The target is dihydroorotate dehydrogenase from Gammaproteobacteria: MELSVTTTMQIILCNCPDEQIAEQIARQLLSMQQAACINILPGVRSIYRWQGQIETSVEVAMLIKAPVAQFDAISQTICRLHPYTVPEIIAVPVTQGFLPYLHWVNEECLPNE

The starting antibody Fv, numbered sequentially along each chain: VH: QVQLQESGPGLVKPSETLSLTCTVSGFSLSIILWHWVRQAPGKGLEWLGVIFYNGDTNYNTPFTSRLTISVDTSKNQFSLKLSSVTAADTAVYYCARMNSKDGDHWGQGTLVTVSS VL: EIVLTQSPDFQSVTPKEKVTITCRASQSDDGILHWYQQKPDQSPKLLIKHTNKLNSGIPSRFSGSGSGTDFTLTINSLEAEDAATYYCQQITANHDTFGQGTKLEIK

This is the structural model for those sequences.
């Protein structure tokens, strides 16, 4: 097994107000080789407390598949492009994965010469 | 109400370092991204760089060797230093918070003249 | 390096006219595009964010459109207070670029 810290994967969750914004961010993450794949899930109902009120909104979720080492770079890209002042950016570690897929994620996030 | 205010010397001699401070007031501090932009007299806007919430910076390519942006969270301030200035660095300098949910917030701008 | 080229550089306009300003990126990089207004001796003011989203407090006579490398700011019925310089801005993961500006004056 050649799984190391550099092959450890995470899924980063980030909600966007619409699909246009999610796609724009996703394309930048891929272009910068910060992530290998982004799933964009429309139709997310977000329910939360805001200024003492329970509010509901419709959002779009991104599931960002990336090496753990990319978290800060991904967060910076999202912060530059996302319309919220404090966007939701949280990560879940991937504790197991299909090895060829994990290798592919790491290979896609290596800089090209 | 969020307010940004540039401060610093209005006149800098060639070859010296231009130093400006942006003071942020009027809201609960969440220092995410803070920008410097300049505008030479009669010219367009030129982005200089940004400082991120973790202290990392990203500078416009022509300025990478001369520009330093820093933050002092205890004073709610961030700063610009541009070394080895020439007359070409004469401009109005703006600090800004961009791409915010409630819109952009810009300082009023401060003219810095580079002259003997 | 991405260059944003605006057209026209300058236009003399009369109130009630429809005005169109274009912004062309030298290559497609999937960047976010914003539009700013700057009046003399004032700071820039955000008009349109993310190509076509009107910023809060901006009159509905302003609109934006475009994709890829070609973007447009439209002022549907110009008012005298719209005399200003307009800039497009593109933001990517690691760079901001402004167009050279388009100055509108009242004829």
């Amino acid at each position: 097994m050649e799984l190391s810290v550099t092959t450890t994967m995470q899924i980063i969750l980030c909600n966007c107000p619409d699909e246009q914004i999610a796609e724009q961010i996703a394309r930048q993450l891929l272009s910068m080789q910060q992530a290998a794949c982004i799933n964009i899930l429309p139709g997310v109902r977000s329910i939360y407390r805001w200024q003492g009120q329970i509010e509901t909104s419709v959002e779009v979720a991104m599931l960002i598949k990336a090496p753990v080492a990319q978290f800060d770079a991904i967060s910076q890209t999202i912060c530059r492009l996302h319309p919220y002042t404090v966007p939701e950016i949280i990560a879940v570690p991937v504790t197991q994965g299909f090895l060829p897929y994990l290798h592919w994620v790491n290979e896609e996030c290596l800089p090209n010469e | 109400q969020v307010q940004l205010q540039e401060s610093g010397p209005g006149l800098v001699k060639p070859s010296e370092t231009l130093s400006l401070t942006c003071t942020v007031s009027g809201f609960s501090l969440s220092i995410i991204l803070w920008h410097w932009v300049r505008q030479a007299p009669g010219k367009g806007l030129e982005w200089l760089g940004v400082i991120f919430y973790n202290g990392d910076t990203n500078y416009n390519t022509p300025f990478t060797s001369r520009l330093t942006i820093s933050v002092d969270t205890s004073k709610n301030q961030f700063s610009l230093k541009l070394s080895s200035v020439t007359a070409a660095d004469t401009a109005v300098y703006y600090c800004a918070r961009m791409n915010s949910k409630d819109g952009d917030h810009w300082g009023q701008g401060t003219l810095v003249t580079v002259s003997s | 390096e991405i260059v944003l080229t605006q057209s026209p550089d300058f236009q003399s306009v009369t109130p009630k006219e429809k005005v169109t300003i274009t912004c062309r990126a030298s290559q497609s990089d999937d960047g976010i595009l914003h539009w700013y207004q700057q009046k003399p001796d004032q700071s820039p003011k955000l008009l349109i964010k993310h190509t076509n989203k009107l910023n809060s407090g901006i009159p509905s006579r302003f609109s934006g459109s475009g994709s890829g490398t070609d973007f447009t700011l439209t002022i549907n019925s110009l008012e005298a207070e719209d005399a200003a310089t307009y800039y497009c801005q593109q933001i990517t993961a690691n760079h901001d670029t402004f167009g050279q500006g388009t100055k509108l004056e009242i004829k």

All structures and effects on binding described here are computed predictions, not measurements.

## Trial 1

The replacements are heavy-chain K101N and light-chain A93H. K101 shares a backbone hydrogen bond with target P83 and rests against Y84, while A93 lies against target M32 and T77 and bonds through its backbone to Q28 and R80. The predicted outcome for binding is essentially no change, so the starting design remains the current lead.

N101 trades target Y84 for side-chain contact with P83, and H93 adds a hydrogen bond to target Q28. The backbone bonds survive, which may explain the tolerance.

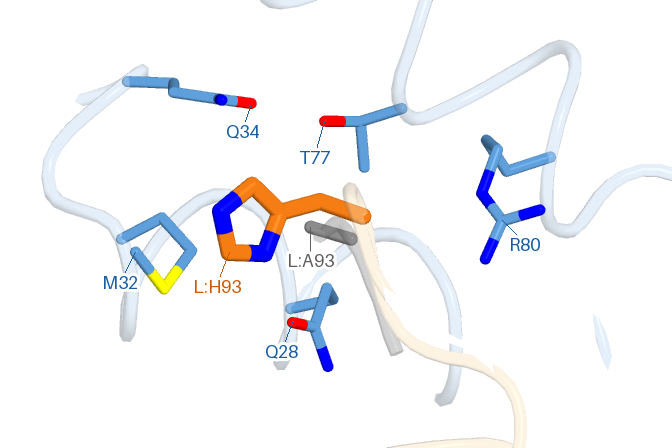
Light-chain A93H, with the old side chain gray, the new one orange and target Q28, M32, Q34, T77 and R80 blue. Dashes in these pictures mark polar contacts in a single prediction; only those that persist from model to model count as bonds in the text.

## Trial 2

Heavy-chain H35Y alters a residue that grazes target R80, and light-chain A93Y revisits the site beside target M32 and T77. The computed verdict is strongly detrimental.

No reliable pose emerges. Either tyrosine could crowd the area around target R80, but their effects cannot be separated.

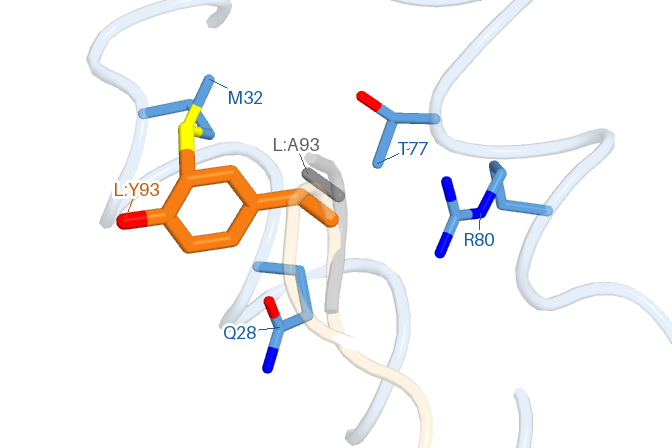
Light-chain A93Y with target Q28, M32, T77 and R80.

## Trial 3

Light-chain A93Y is paired with light-chain N94V, and both original residues touch target M32. Per the model, the pair probably impairs recognition severely.

Again the complex cannot be placed with confidence. A93Y is the common suspect, though it is not isolated. Since histidine is tolerated there, the longer tyrosine may exceed the available room.

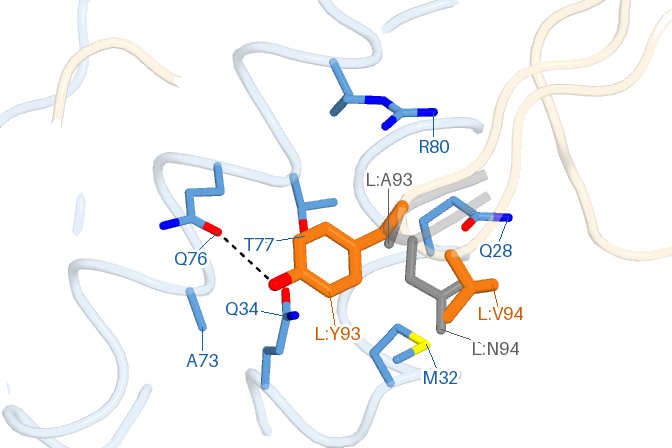
Light-chain A93Y and N94V with target residues including Q28, M32, T77 and R80.

## Trial 4

This trial makes heavy-chain N99V and light-chain I32F. N99 hydrogen-bonds to the target backbone at R80 and L81, and I32 sits against target Q24 and L81. Modelled binding comes out about the same, and neither replacement is kept.

V99 has no steady contact, while F32 also reaches target I21 and I25. Wider nonpolar contact may offset the lost hydrogen bonds, or neither change may matter much.

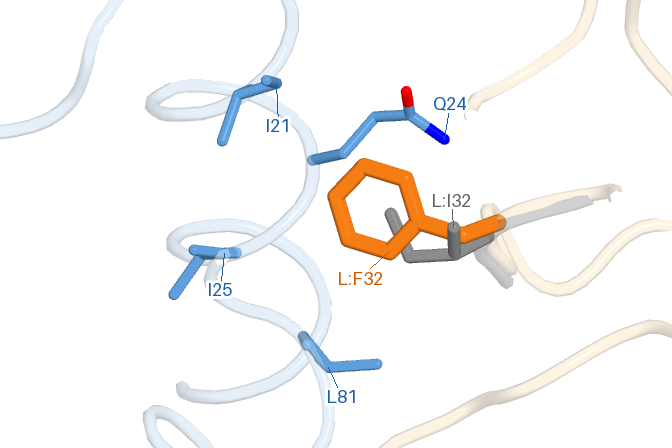
Light-chain I32F with target I21, Q24, I25 and L81.

## Trial 5

Heavy-chain N54D changes a residue at the fringe of target Q76, and heavy-chain N99F removes the amide that bonds to target R80 and L81. The variant is predicted to be inconsequential and is set aside.

D54 hydrogen-bonds to target Q76, and F99 leans on target H82 and P83. With valine also tolerated, the asparagine at 99 appears dispensable.

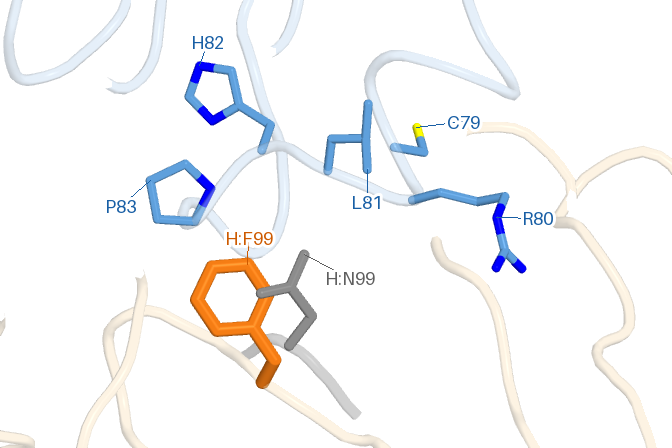
Heavy-chain N99F with target C79 through P83.

## Trial 6

Heavy-chain F52Y adds a hydroxyl to a ring lying against target Q76 and R80. Light-chain N52L alters a residue that only brushes target Q20. The model suggests that recognition is left intact, and the current lead stays.

Y52 keeps the ring's contacts, so the hydroxyl seems to add little. L52 makes no stable contact, and neighboring light-chain K53 lets go of target Q20 and I21.

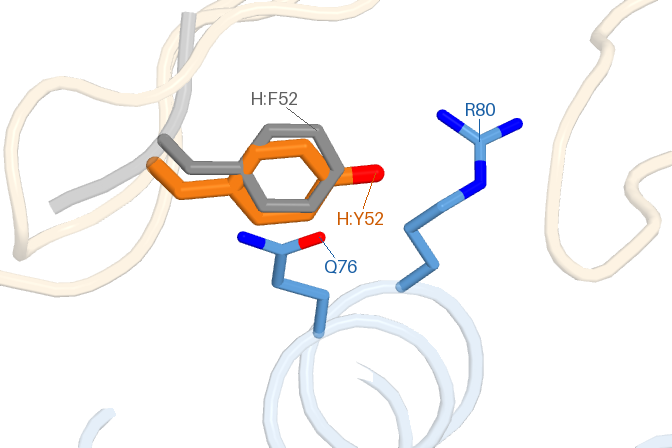
Heavy-chain F52Y with target Q76 and R80.

## Trial 7

The replacements are heavy-chain S100K and light-chain I91V. S100 scarcely reaches target P83 and T85, while I91 contacts target L81. The predicted outcome is an improvement, and this variant becomes the current lead.

K100 lies along target P83 and hydrogen-bonds to the backbone of C79 and H82. Lysine plausibly suits this spot because a target helix ends here, exposing carbonyl oxygens. V91 still touches target L81, and heavy-chain D102 gains a hydrogen bond to target T85. Either replacement could contribute to the gain.

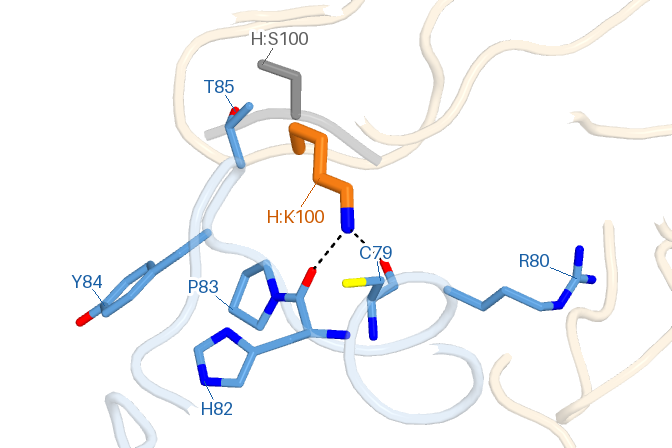
Heavy-chain S100K with target residues including C79, H82, P83 and T85.

## Trial 8

Heavy-chain K100S removes the lysine bonded to target C79 and H82, and heavy-chain K101E reverses a charge beside target P83 and Y84. The computed verdict is neutral, so the current lead keeps both lysines.

S100 hydrogen-bonds to target T85, and E101 bonds to that residue's backbone. These contacts may compensate for losing K100, or the retained light-chain V91 may account for some of the earlier gain.

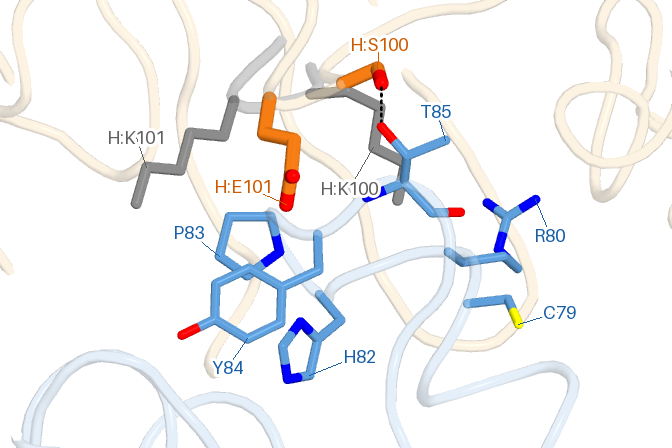
Heavy-chain K100S and K101E with target residues including C79, H82, P83, Y84 and T85.

## Trial 9

Heavy-chain D102L removes a carboxylate bonded to target T85, and light-chain I32S shrinks a side chain touching target Q24 and L81. Per the model, recognition is probably much weaker.

There is no trustworthy pose to inspect. Serine may cover target L81 less well than isoleucine or phenylalanine does, and leucine may unsettle the heavy-chain CDR3 loop.

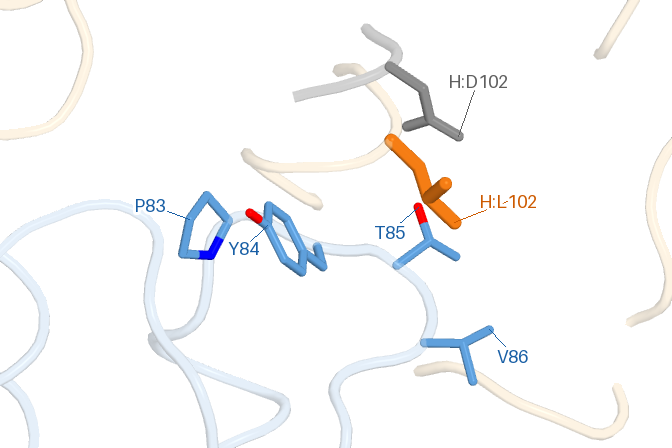
Heavy-chain D102L, laid onto the earlier design's pose, with target P83, Y84, T85 and V86.

## Trial 10

Heavy-chain N58D and N99V alter marginal contacts: in the current lead, N58 skims target R80, and N99 skims target H82 and P83. Expected binding shows no real change, and the pair is not carried forward.

D58 forms a salt bridge with target R80, but heavy-chain F52 loses that arginine and heavy-chain D102 loses target T85. Light-chain D96 already pairs with the arginine, so another acid may offer little.

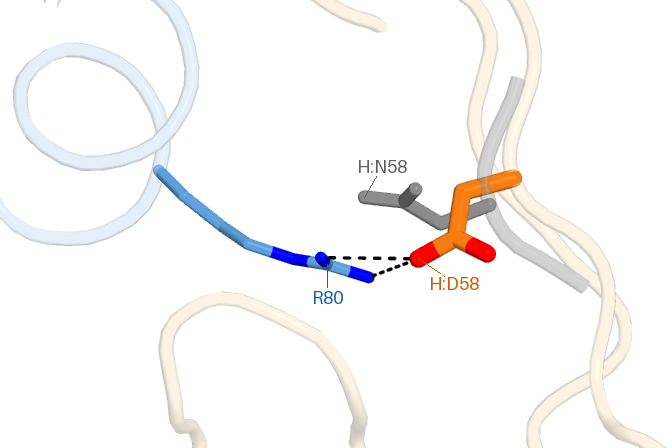
Heavy-chain N58D with target R80.

## Trial 11

Light-chain D30F and H50F come together. D30 rests on target R27, with a backbone bond to Q28. H50 touches target I21 and P83 and hydrogen-bonds to Q20 and the L81 backbone. The variant is predicted to be beneficial and becomes the current lead.

The phenylalanines keep these contacts except the bond to target L81. Heavy-chain D102 and light-chain N94 lose their hold on target T85 and M32, respectively. The contacts alone do not explain the gain, though nonpolar rings may better cover target I21, P83 and the aliphatic part of R27.

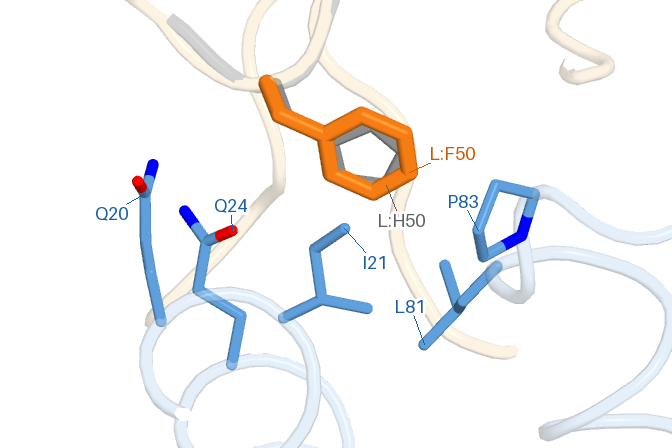
Light-chain H50F with target Q20, I21, Q24, L81 and P83.

## Trial 12

Heavy-chain F52M replaces the ring against target Q76, and heavy-chain D102Y enlarges a residue now only near target T85. According to the model, the pair probably impairs recognition greatly.

Both new residues have much the same contacts as before. However, heavy-chain K100 loses its bond to target C79, heavy-chain I31 leaves target V86, and heavy-chain N99 takes over from R97 in bonding to target T85. The harm may therefore be indirect, through shifted loops.

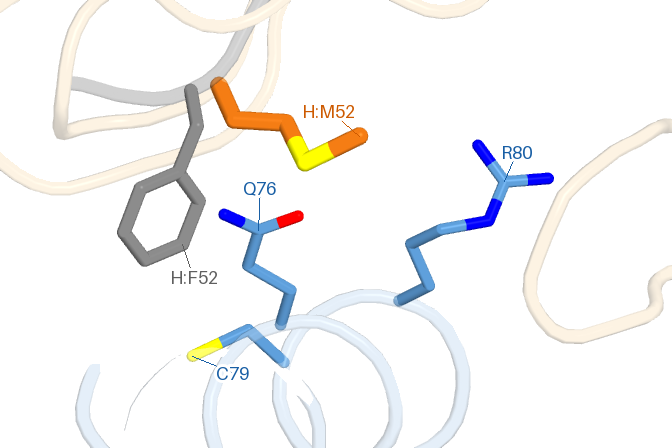
Heavy-chain F52M with target Q76, C79 and R80.

## Trial 13

The replacements are heavy-chain R97N and light-chain N52T. R97 hydrogen-bonds to target T85, while N52 hardly meets target Q20. The outcome for predicted binding is a decline.

T52 stays peripheral, and N97 has no lasting contact. Heavy-chain N99 picks up target T85, but heavy-chain K100 releases target C79 and H82. Since light-chain 52 tolerates leucine in trial 6, losing the arginine is the likelier cause, perhaps through a change in loop shape.

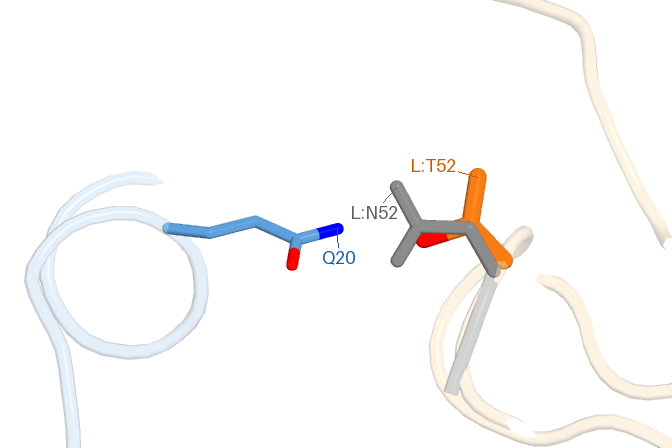
Light-chain N52T with target Q20.

## Trial 14

Heavy-chain D102M changes the aspartate near target T85, and light-chain F50Y modifies the ring over target I21 and P83. The computed verdict is detrimental.

Y50 keeps its contacts and adds a bond to the target L81 backbone, while M102 stays marginal. Heavy-chain R97 and K100 again lose their hydrogen bonds to the target. Leucine, tyrosine and methionine at 102 all accompany declines, which suggests that the aspartate supports the loop, although it is never replaced alone.

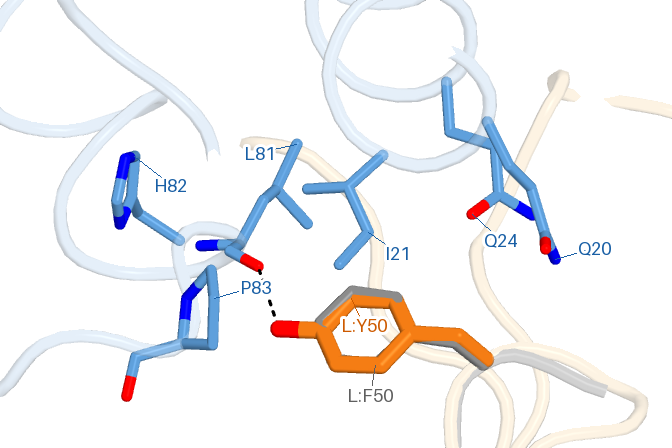
Light-chain F50Y with target residues including Q20, I21, L81 and P83.

## Trial 15

Heavy-chain K101D puts an acid in place of the lysine against target P83 and Y84. Light-chain T51Q lengthens a residue just within reach of target Q20 and Q24. Per the model, the pair probably enhances recognition, and both replacements are kept.

D101 retains the backbone bond to target P83 and hydrogen-bonds to the side chain and backbone of T85. Q51 bonds to target Q24, and heavy-chain D102 regains target T85. An acid at 101 seems to suit that threonine's hydrogen-bond donors, as in trial 8, and here K100 stays in place too. The glutamine may share the credit.

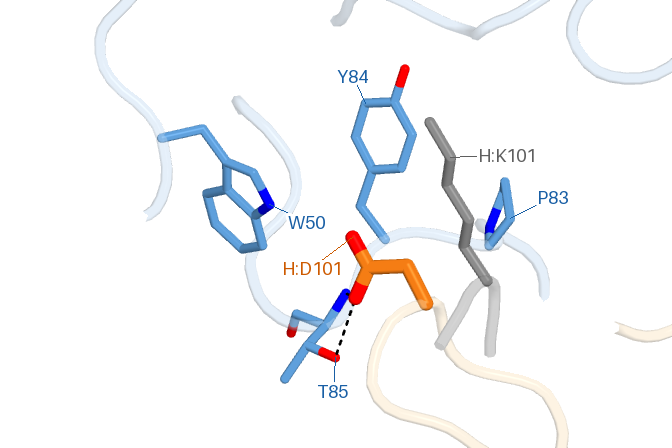
Heavy-chain K101D with target W50, P83, Y84 and T85.

## The final design and what the target favors

The best design carries heavy-chain S100K and K101D with light-chain D30F, H50F, T51Q and I91V. It is predicted to bind far better than the start, with a confidently modelled interface.

Its sequence: VH: QVQLQESGPGLVKPSETLSLTCTVSGFSLSIILWHWVRQAPGKGLEWLGVIFYNGDTNYNTPFTSRLTISVDTSKNQFSLKLSSVTAADTAVYYCARMNKDDGDHWGQGTLVTVSS VL: EIVLTQSPDFQSVTPKEKVTITCRASQSDFGILHWYQQKPDQSPKLLIKFQNKLNSGIPSRFSGSGSGTDFTLTINSLEAEDAATYYCQQVTANHDTFGQGTKLEIK

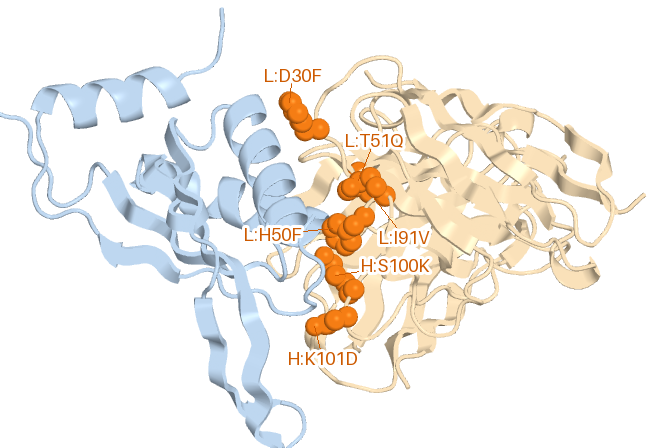
The whole final complex, with the target pale blue, the binder pale orange and side chains that differ from the start as orange spheres.

The predictions favor a binder that surrounds target R80, with an acid at light-chain 96, backbone hydrogen bonds from light-chain 92, 93 and 95, and nonpolar side chains at heavy-chain 33 and 52. Along target C79 to T85 they favor polar partners: lysine at heavy-chain 100 for the helix end, and aspartates at 101 and 102 for the threonine.

Over target I21, R27, L81 and P83, the preferred light chain is hydrophobic, with phenylalanines at 30 and 50, isoleucine or phenylalanine at 32 and valine at 91. Light-chain Q51 and K53 supply polar partners for target Q24 and D18.

The predictions argue against tyrosine at light-chain 93, large uncharged residues at heavy-chain 102 and loss of heavy-chain R97. Light-chain I32S and heavy-chain H35Y and F52M are also suspect. Because every trial pairs two replacements, each single-position preference remains an inference.